# Reading the interface between a minibinder and a DUF327 protein

The target is a DUF327 domain-containing protein from an unclassified member of the Bacillota, and the chain used here may be just one domain of it. The site is a largely helical surface where charged side chains mingle with hydrophobic ones.

Target sequence: MSMKVGRRRAEPGTVTTGRGTAWRGQARSTAFQDELRVRQAELQAETERTIADVDAAAARLRAELSLEALREYKEAIRQAVSAALARMYAVQAETGFGRGGRRRLLFVVRTIDAKLEEMTRMLLARERDNLALVARLDEIRGLLLDLYQ

Starting sequence of the 92-residue minibinder: SDELRELVEIAKSELDDVIRLLIIEFFALESGDEELDQQIQQLLFQYSRVVRAARRATSDERLRKVYRLFKGLIRKAERLLERIRRKRRRRR

The two are predicted to dock like this:
Amino acid sequence: MSMKVGRRRAEPGTVTTGRGTAWRGQARSTAFQDELRVRQAELQAETERTIADVDAAAARLRAELSLEALREYKEAIRQAVSAALARMYAVQAETGFGRGGRRRLLFVVRTIDAKLEEMTRMLLARERDNLALVARLDEIRGLLLDLYQ
Amino acid sequence: SDELRELVEIAKSELDDVIRLLIIEFFALESGDEELDQQIQQLLFQYSRVVRAARRATSDERLRKVYRLFKGLIRKAERLLERIRRKRRRRR
Repeated sequence: MSMKVGRRRAEPGTVTTGRGTAWRGQARSTAFQDELRVRQAELQAETERTIADVDAAAARLRAELSLEALREYKEAIRQAVSAALARMYAVQAETGFGRGGRRRLLFVVRTIDAKLEEMTRMLLARERDNLALVARLDEIRGLLLDLYQ
Repeated sequence: SDELRELVEIAKSELDDVIRLLIIEFFALESGDEELDQQIQQLLFQYSRVVRAARRATSDERLRKVYRLFKGLIRKAERLLERIRRKRRRRR
């Protein structure tokens, strides 16, 4: 066994002795780490796409100040929030995100919802404060970046 | 086809809306219900995988599969949301 023990039950080359055993464990761990890297790269690319979509919709809303442009902006925000929630659960599977992390994410999502409702009220009430609208767009963008941290 | 891609995007948008409501209302419930938490986590894991498949789909066959998967997730999310809403009503 000393030659040893590195041998798996039916396979050669297990060394721990065990070097083969360790290498096989590392091989499985490496495959798992490769899967995690692919997921992380895809989540990062998704983040970049949803931020770009939000920025484009925000620019249209600034230019138009219309309920239709606001509707498209809200849709871009919904997609960004959903991508962030999917990323959150991927992080939890790896690191144990914790109760505090979940509460922070919920607070941020609720704050985004409140600011979207405020923007809807501003447009329906015909408030023509372009500075207030721009401030809300900037605030929501900052909150989205917090979700993707 | 362009029509099929549009249907997939509509289904994803519908699922996104239900997922937002589900998370907000689950946290508002403050129940500590581990079974619901686990089922929501499983749903979001499946959602992440289907979104990835949708991004990579290049054939109508794969787009139809993705569409069916999104519709299934919508139904699952709606059932979870209704369970949460029933629990919230009982706590009032």

Every structure and binding effect that follows is predicted by computation, and none is measured. Each round mutates the working design, meaning the best binder so far, and is judged against it. The starting design has no reliably modelled position on the target.

## The binder's first two helices

Is binding predicted to survive p.Phe27Met + p.Phe45Tyr + p.Arg56Gln intact? Yes, at about the same level. The first helix trades an aromatic ring for a flexible chain, while the second gains a hydroxyl and loses a positive charge. Neither version settles convincingly on the target, so there are no contacts to compare, and we keep the starting design.

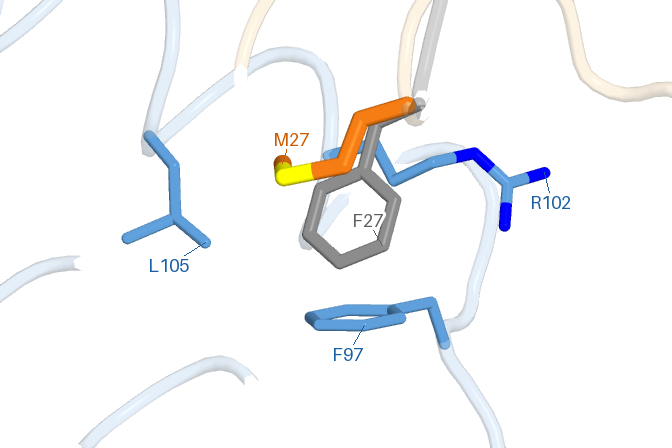
The p.Phe27Met mutation, old binder overlaid on new, near target Phe97, Arg102 and Leu105, with the old side chain gray, the new one orange and target residues blue. Dashes in these pictures mark polar contacts in a single prediction; some don't hold up in repeat predictions, and the text doesn't count them.

What does p.Gln41Glu + p.Arg56Tyr do to predicted affinity? It reduces it. Both mutations make the second helix more negative, one by adding an acid and the other by removing a base. With the docking still uncertain, we cannot trace the loss to either, and the pair is dropped.

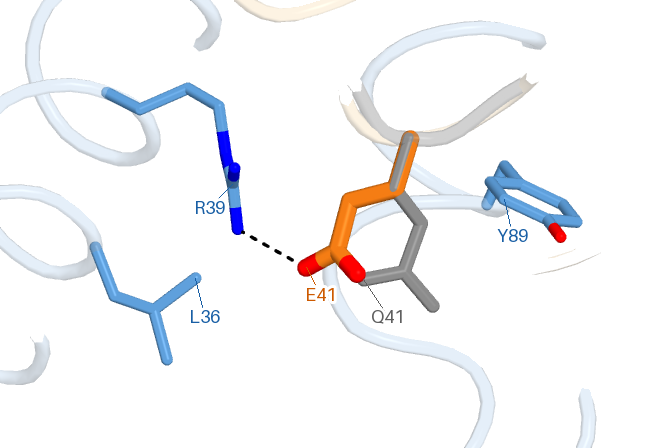
The p.Gln41Glu mutation in overlaid binders, with target Leu36, Arg39 and Tyr89.

Does modelled binding get worse or better with p.Arg20Asn? Worse, most likely. A long, positive side chain on the first helix becomes a short, neutral amide. No dependable arrangement emerges to tell us why that hurts, but simply removing this charge is evidently not enough.

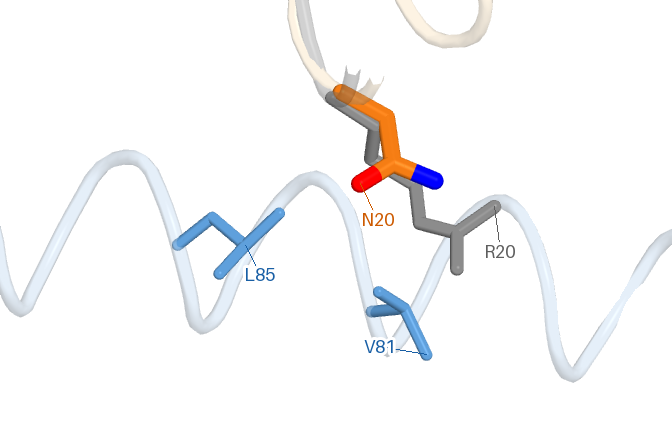
The p.Arg20Asn mutation in overlaid binders, with target Val81 and Leu85.

Does p.Arg20Tyr + p.Ile40Val undermine the working design's predicted binding? No, it builds on it, and for the first time the binder takes a well-defined position. Its Tyr20 lies against target Arg78, Val81, Val109 and Asp113, and hydrogen-bonds to Asp113. An aromatic ring with a polar tip plausibly suits this partly greasy, partly charged patch. Val40, on the binder's second helix, only grazes target Tyr89. The contacts point toward the tyrosine, but the mutations arrive together and share the credit. Both are carried forward.

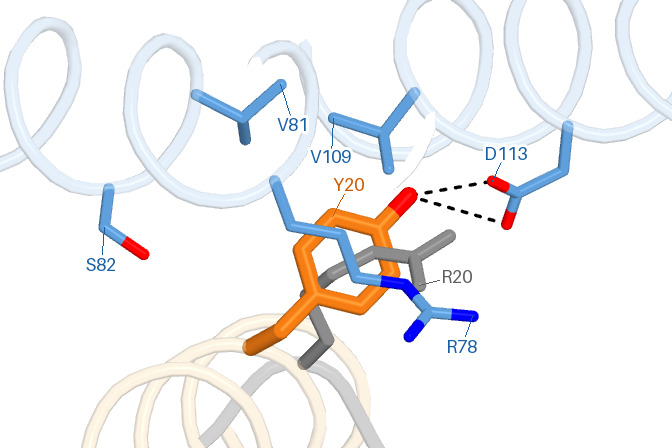
The p.Arg20Tyr mutation, with target Arg78, Val81, Ser82, Val109 and Asp113.

## The connecting loop and the helices on either side

Is p.Glu30Leu expected to enhance or reduce affinity? It is expected to reduce it. Glu30, in the loop after the binder's first helix, rests against target Arg103 and forms a salt bridge with it. Leucine cannot pair with that charge, and the variant's placement becomes uncertain. We can infer that an acid suits this arginine-rich edge, and the glutamate stays.

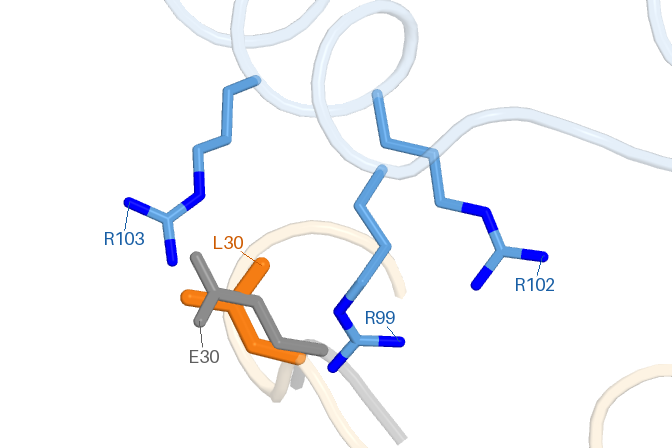
The p.Glu30Leu mutation, with target Arg99, Arg102 and Arg103.

Is p.Tyr20His tolerated without loss of predicted affinity? Yes, and it even improves. The binder's His20 keeps the packing against target Arg78 and Asp113 and the hydrogen bond to Asp113, while giving up target Val81 and Val109. Elsewhere, binder Ile24 now meets target Leu106, and binder Phe45 meets target Ala86. Perhaps the smaller ring lets the helices seat more comfortably while preserving the polar link. Histidine joins the working design.

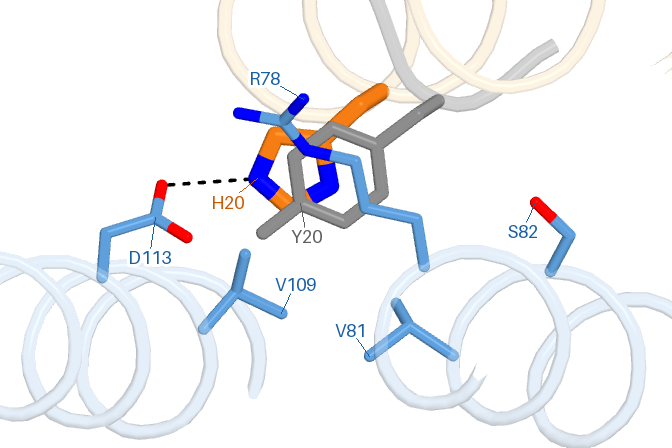
The p.Tyr20His mutation, with target Arg78, Val81, Val109 and Asp113.

Does modelled binding come through p.Asp37Trp intact? No, it weakens sharply. Asp37, on the binder's second helix, hydrogen-bonds to target Tyr89 and forms a salt bridge with target Arg102. Tryptophan replaces that small acid with a large, uncharged ring system, and the model can no longer place the binder with confidence. Lost charge pairing and added bulk are both plausible causes. We keep the aspartate.

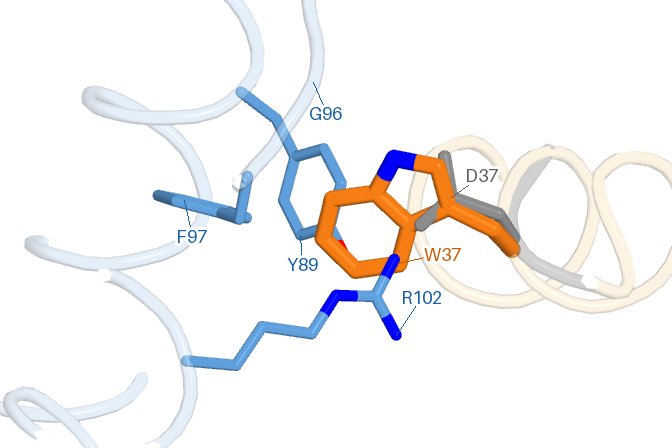
The p.Asp37Trp mutation in overlaid binders, with target Tyr89, Phe97 and Arg102.

What does p.Ile23Gln + p.Arg49Tyr + p.Arg52Leu do to computed affinity? It lowers it greatly. In the working design, Ile23 on the first helix sits against target Leu85, while the binder's Arg49 and Arg52 on the second helix both form salt bridges with target Glu42. The variant makes a hydrophobic contact polar and removes both positive partners of that acid, and no clear docking remains. Any of these changes could be responsible, and none is kept.

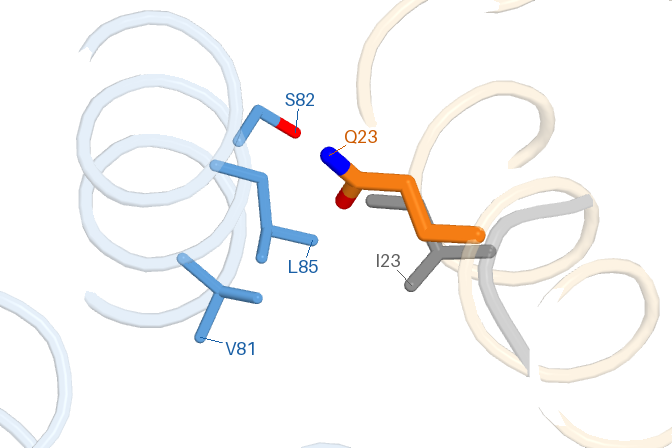
The p.Ile23Gln mutation in overlaid binders, with target Val81, Ser82 and Leu85.

## Around the target's Arg78, and farther out

Would we predict worse or better binding with p.His20Arg? Much worse, most likely. Restoring the binder's original residue removes the ring that lies on target Arg78 and hydrogen-bonds to target Asp113, and the binder loses its defined position. You might expect arginine to pair well with Asp113, but it would also bring a positive charge close to Arg78. That repulsion, or a poor fit for the long chain, may explain the loss. Histidine stays.

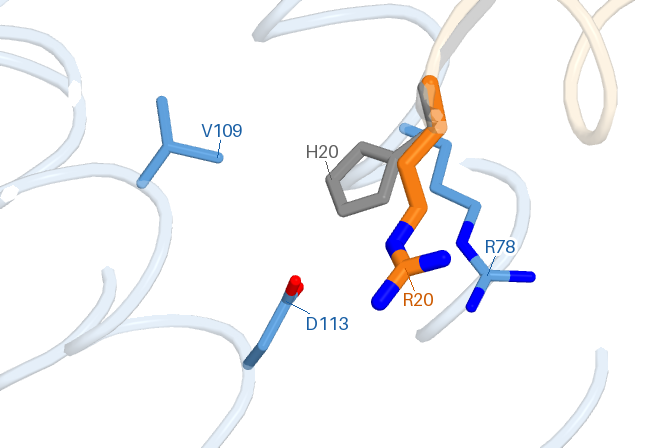
The p.His20Arg mutation in overlaid binders, with target Arg78, Val109 and Asp113.

Does p.Asp16Ala undercut what the working design is modelled to do well? No, it improves predicted binding by a wide margin. Asp16, on the binder's first helix, only brushes target Glu75, Arg78 and Gln79, and alanine retains just a light touch on Arg78. Two contacts even disappear: the hydrogen bond from binder Lys12 to target Gln79, and the packing of binder Phe45 on target Ala86.

New contacts therefore do not explain the gain. The aspartate may have been a liability, a charge near target Glu75 with no firm partner of its own, and alanine also favors a helix more strongly. The mutation is carried forward.

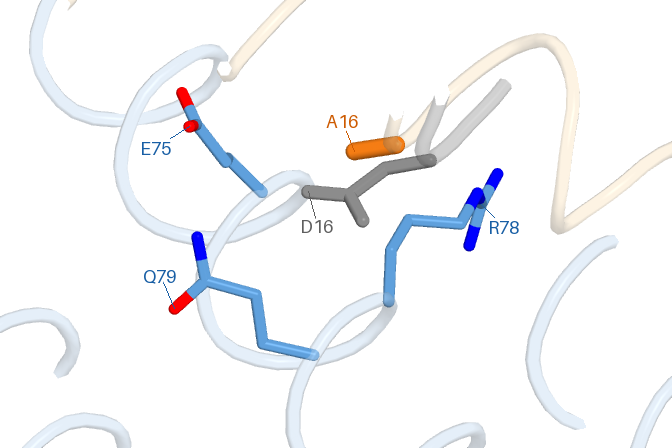
The p.Asp16Ala mutation, with target Glu75, Arg78 and Gln79.

Should we expect p.His20Tyr + p.Asp37Glu + p.Phe45Gly to enhance or reduce affinity? We expect a large reduction. Binder Tyr20 reaches target Val81, Ser82 and Val109 and still bonds to Asp113, but lacks the hydrogen bond that histidine now makes to target Arg78. Binder Glu37 keeps the salt bridge with target Arg102 but loses its hold on target Tyr89. Glycine at binder position 45 abandons the packing on target Arg39 and Leu43, and may loosen the second helix.

Binder Leu44 also leaves target Leu85. New contacts from binder Ala16 and Phe27 do not compensate. This round cannot apportion the blame, and all three mutations are set aside.

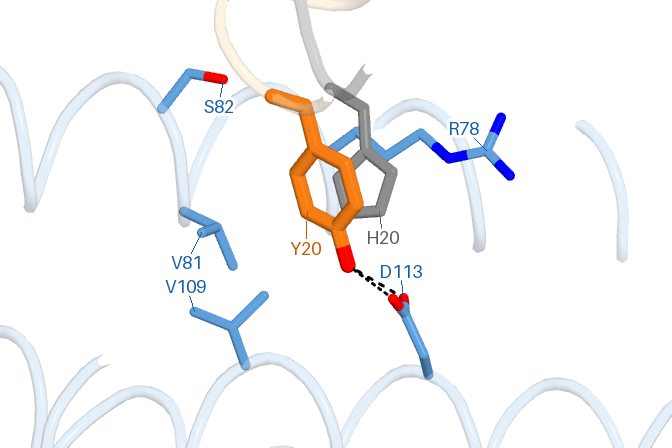
The p.His20Tyr mutation, with target Arg78, Val81, Ser82, Val109 and Asp113.

Is p.Tyr67Thr tolerated with no loss of modelled affinity? Yes, with affinity about unchanged. Position 67 lies on the binder's third helix, where neither residue makes lasting contact with the target. That probably explains why so large a change in size matters so little. The working design stands.

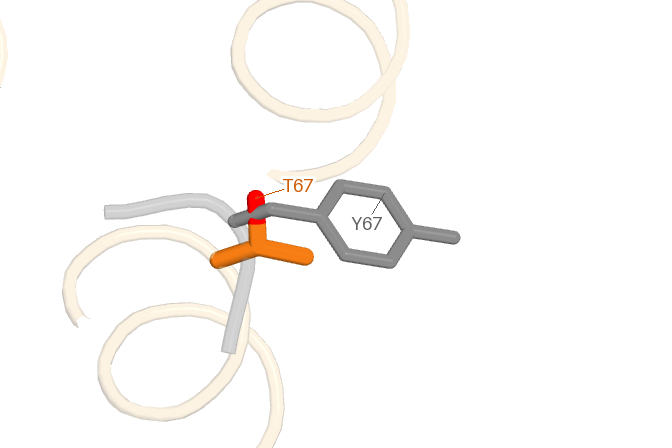
The p.Tyr67Thr mutation, with no target residue near enough to be drawn.

Does predicted binding survive p.His20Tyr on its own? No, it falls steeply. Tyrosine again spreads onto target Val81, Ser82 and Val109 and gives up the hydrogen bond to target Arg78. The binder's first helix gains contacts, with Ala16 on target Gln79, Ile19 on Ser82 and Phe27 on Tyr89. Its second helix loses packing, with Asp37 easing off target Tyr89, Leu44 off Leu85 and Phe45 off Arg39.

The larger ring may tilt the binder, favoring one helix at the other's expense. Since this mutation alone causes a large predicted loss, the earlier triple tells us little about Glu37 or Gly45. We keep histidine.

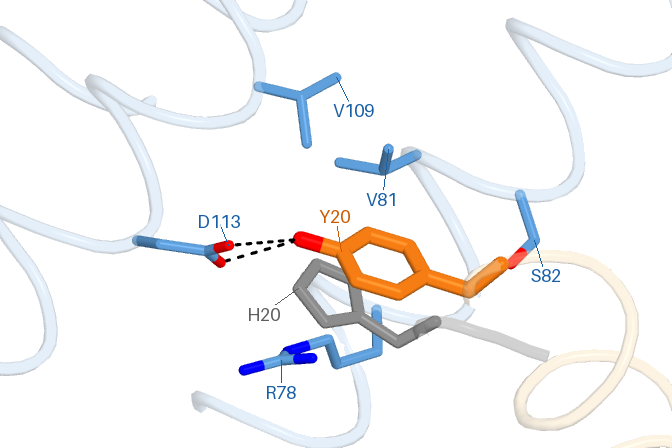
The p.His20Tyr mutation, with target Arg78, Val81, Ser82, Val109 and Asp113.

What does p.Ser13Val do to expected affinity? It leaves it essentially alone. Serine and valine at this spot on the binder's first helix both just skim target Glu75. A hydrophobic side chain seems to have little to gain at this charged margin, and serine remains.

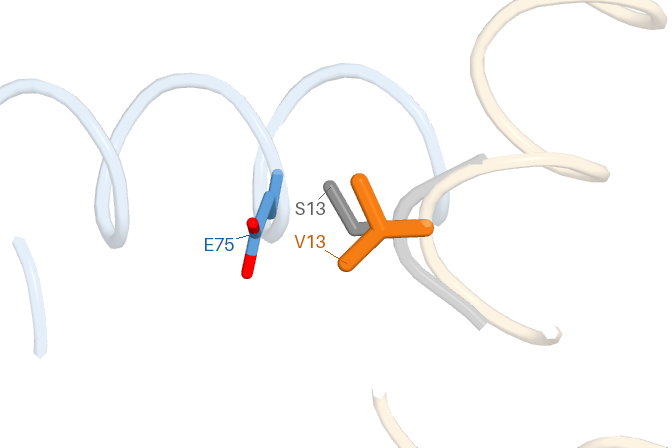
The p.Ser13Val mutation, with target Glu75.

## Along the binder's first helix

Does computed binding get worse or better with p.Phe26Ala + p.Phe27Pro? Far worse, most likely. Near the end of the binder's first helix, Phe27 nestles among target Leu85, Phe97, Arg102 and Leu105, while Phe26 lightly touches target Tyr89 and Arg102. The variant strips away both rings and introduces proline, which lacks the backbone NH that helical hydrogen bonding needs. It has no trustworthy placement on the target. Lost packing and a distorted helix could each contribute, and the pair is discarded.

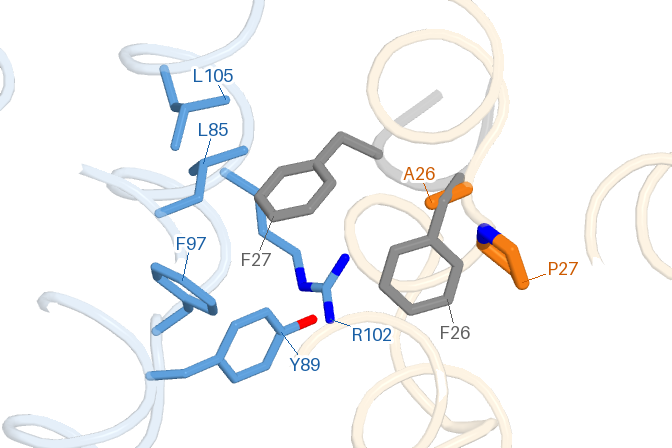
The p.Phe26Ala + p.Phe27Pro mutations in overlaid binders, with target Leu85, Tyr89, Phe97, Arg102 and Leu105.

Does p.Ile19Asn + p.Phe27Leu + p.Ala28Gln undermine the binding predicted for the working design? No, it builds on it. Binder Asn19 turns a glancing contact with target Ser82 into a hydrogen bond, a natural match of amide and hydroxyl. Binder Leu27 keeps target Arg102 and Leu105 and trades Leu85 and Phe97 for Leu106. Binder Gln28 also lies against Leu106, which alanine hardly reached.

Elsewhere, binder Lys12 gains a salt bridge with target Glu75, and binder Ile23 meets target Ser82. Binder Glu30 loses its bridge to target Arg103, and binder Asp37 lets go of target Tyr89, so neither pairing appears indispensable. No single mutation can claim the gain, and all three are carried forward.

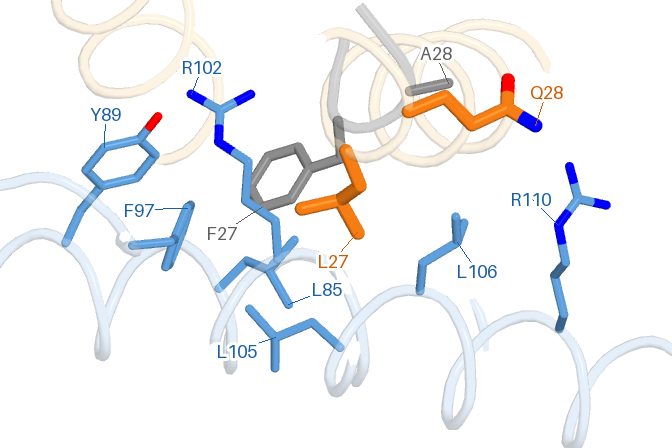
The p.Phe27Leu + p.Ala28Gln mutations, with target Leu85, Phe97, Arg102, Leu105 and Leu106.

Is p.Ile23Val expected to be affinity-enhancing or affinity-reducing? It is expected to be reducing. The binder's isoleucine covers target Ser82 and Leu85, whereas valine, one carbon smaller, reaches only Leu85. The second helix adjusts too: binder Leu44 leaves target Tyr89, binder Tyr47 meets target Gln79, and binder Arg52 replaces Arg55 as the partner of target Glu46. The simplest inference is that valine underfills the space, so isoleucine stays.

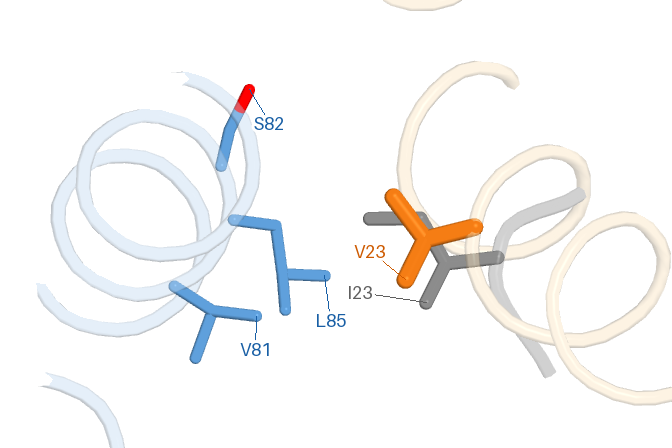
The p.Ile23Val mutation, with target Val81, Ser82 and Leu85.

Is p.Glu9Lys + p.Ile10Arg + p.His20Tyr tolerated without a predicted cost? No, modelled affinity is lost. Binder Lys9 removes a like-charge encounter with target Glu75 but forms no steady contact in its place, and position 10 makes none before or after. Binder Tyr20 again adds target Val81 and Val109, while binder Ile24 loses target Leu106. Earlier rounds make the tyrosine the natural suspect, though this one does not isolate it. The working design is unchanged.

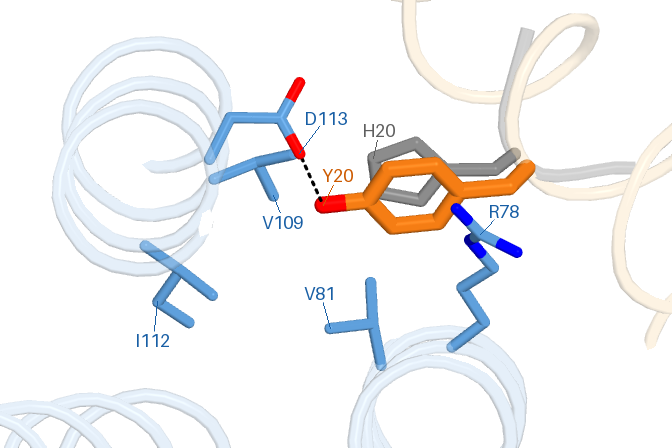
The p.His20Tyr mutation, with target Arg78, Val81, Val109, Ile112 and Asp113.

## The interface as a whole

The best design overall carries p.Asp16Ala + p.Ile19Asn + p.Arg20His + p.Phe27Leu + p.Ala28Gln + p.Ile40Val. It is predicted to bind far better than the starting design, through a confidently modelled interface.

Its sequence: SDELRELVEIAKSELADVNHLLIIEFLQLESGDEELDQQVQQLLFQYSRVVRAARRATSDERLRKVYRLFKGLIRKAERLLERIRRKRRRRR

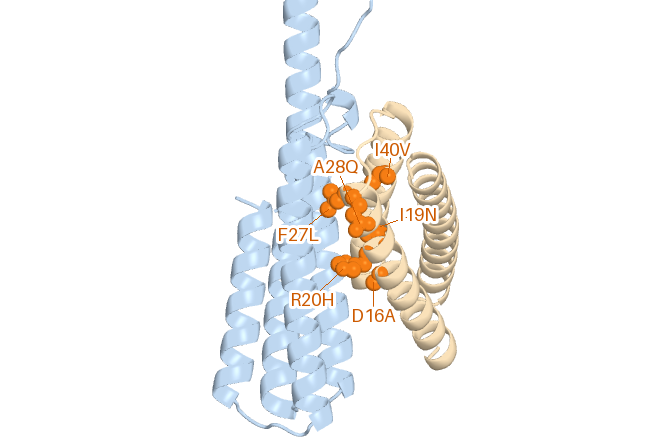
The final complex, with the target pale blue, the binder pale orange and side chains that differ from the start as orange spheres.

So what does this target want? The predictions favor a hydrophobic center built from two binder helices. On the first, Ile23, Ile24, Phe26 and Leu27 together cover target Leu85, Tyr89, Phe97, Leu105, Leu106 and Val109. On the second, Leu44 rests on target Leu85, Ala86 and Tyr89, and Phe45 on target Arg39 and Leu43.

Beside that center, the predictions favor a compact ring that can hydrogen-bond at binder position 20, with histidine the best residue tried against target Arg78 and Asp113. They favor a small, neutral residue at binder position 16. Asn19 and Gln28 suit target Ser82 and Leu106, although their support comes only from a combined round.

Around the rim, the models favor complementary charges. The binder's acids at 17, 30 and 37 pair with target Arg78, Arg99 and Arg102, respectively. Binder Lys12 pairs with target Glu75, binder Arg49 with target Glu42, and binder Arg55 with target Glu46 and Asp53.

The predictions argue against replacing the binder's acids at 30 or 37 with hydrophobic residues, shrinking Ile23, or removing both rings at 26 and 27 while adding proline. At position 20 they disfavor arginine, asparagine and a return to tyrosine, which touches more of the target than histidine yet consistently fares worse.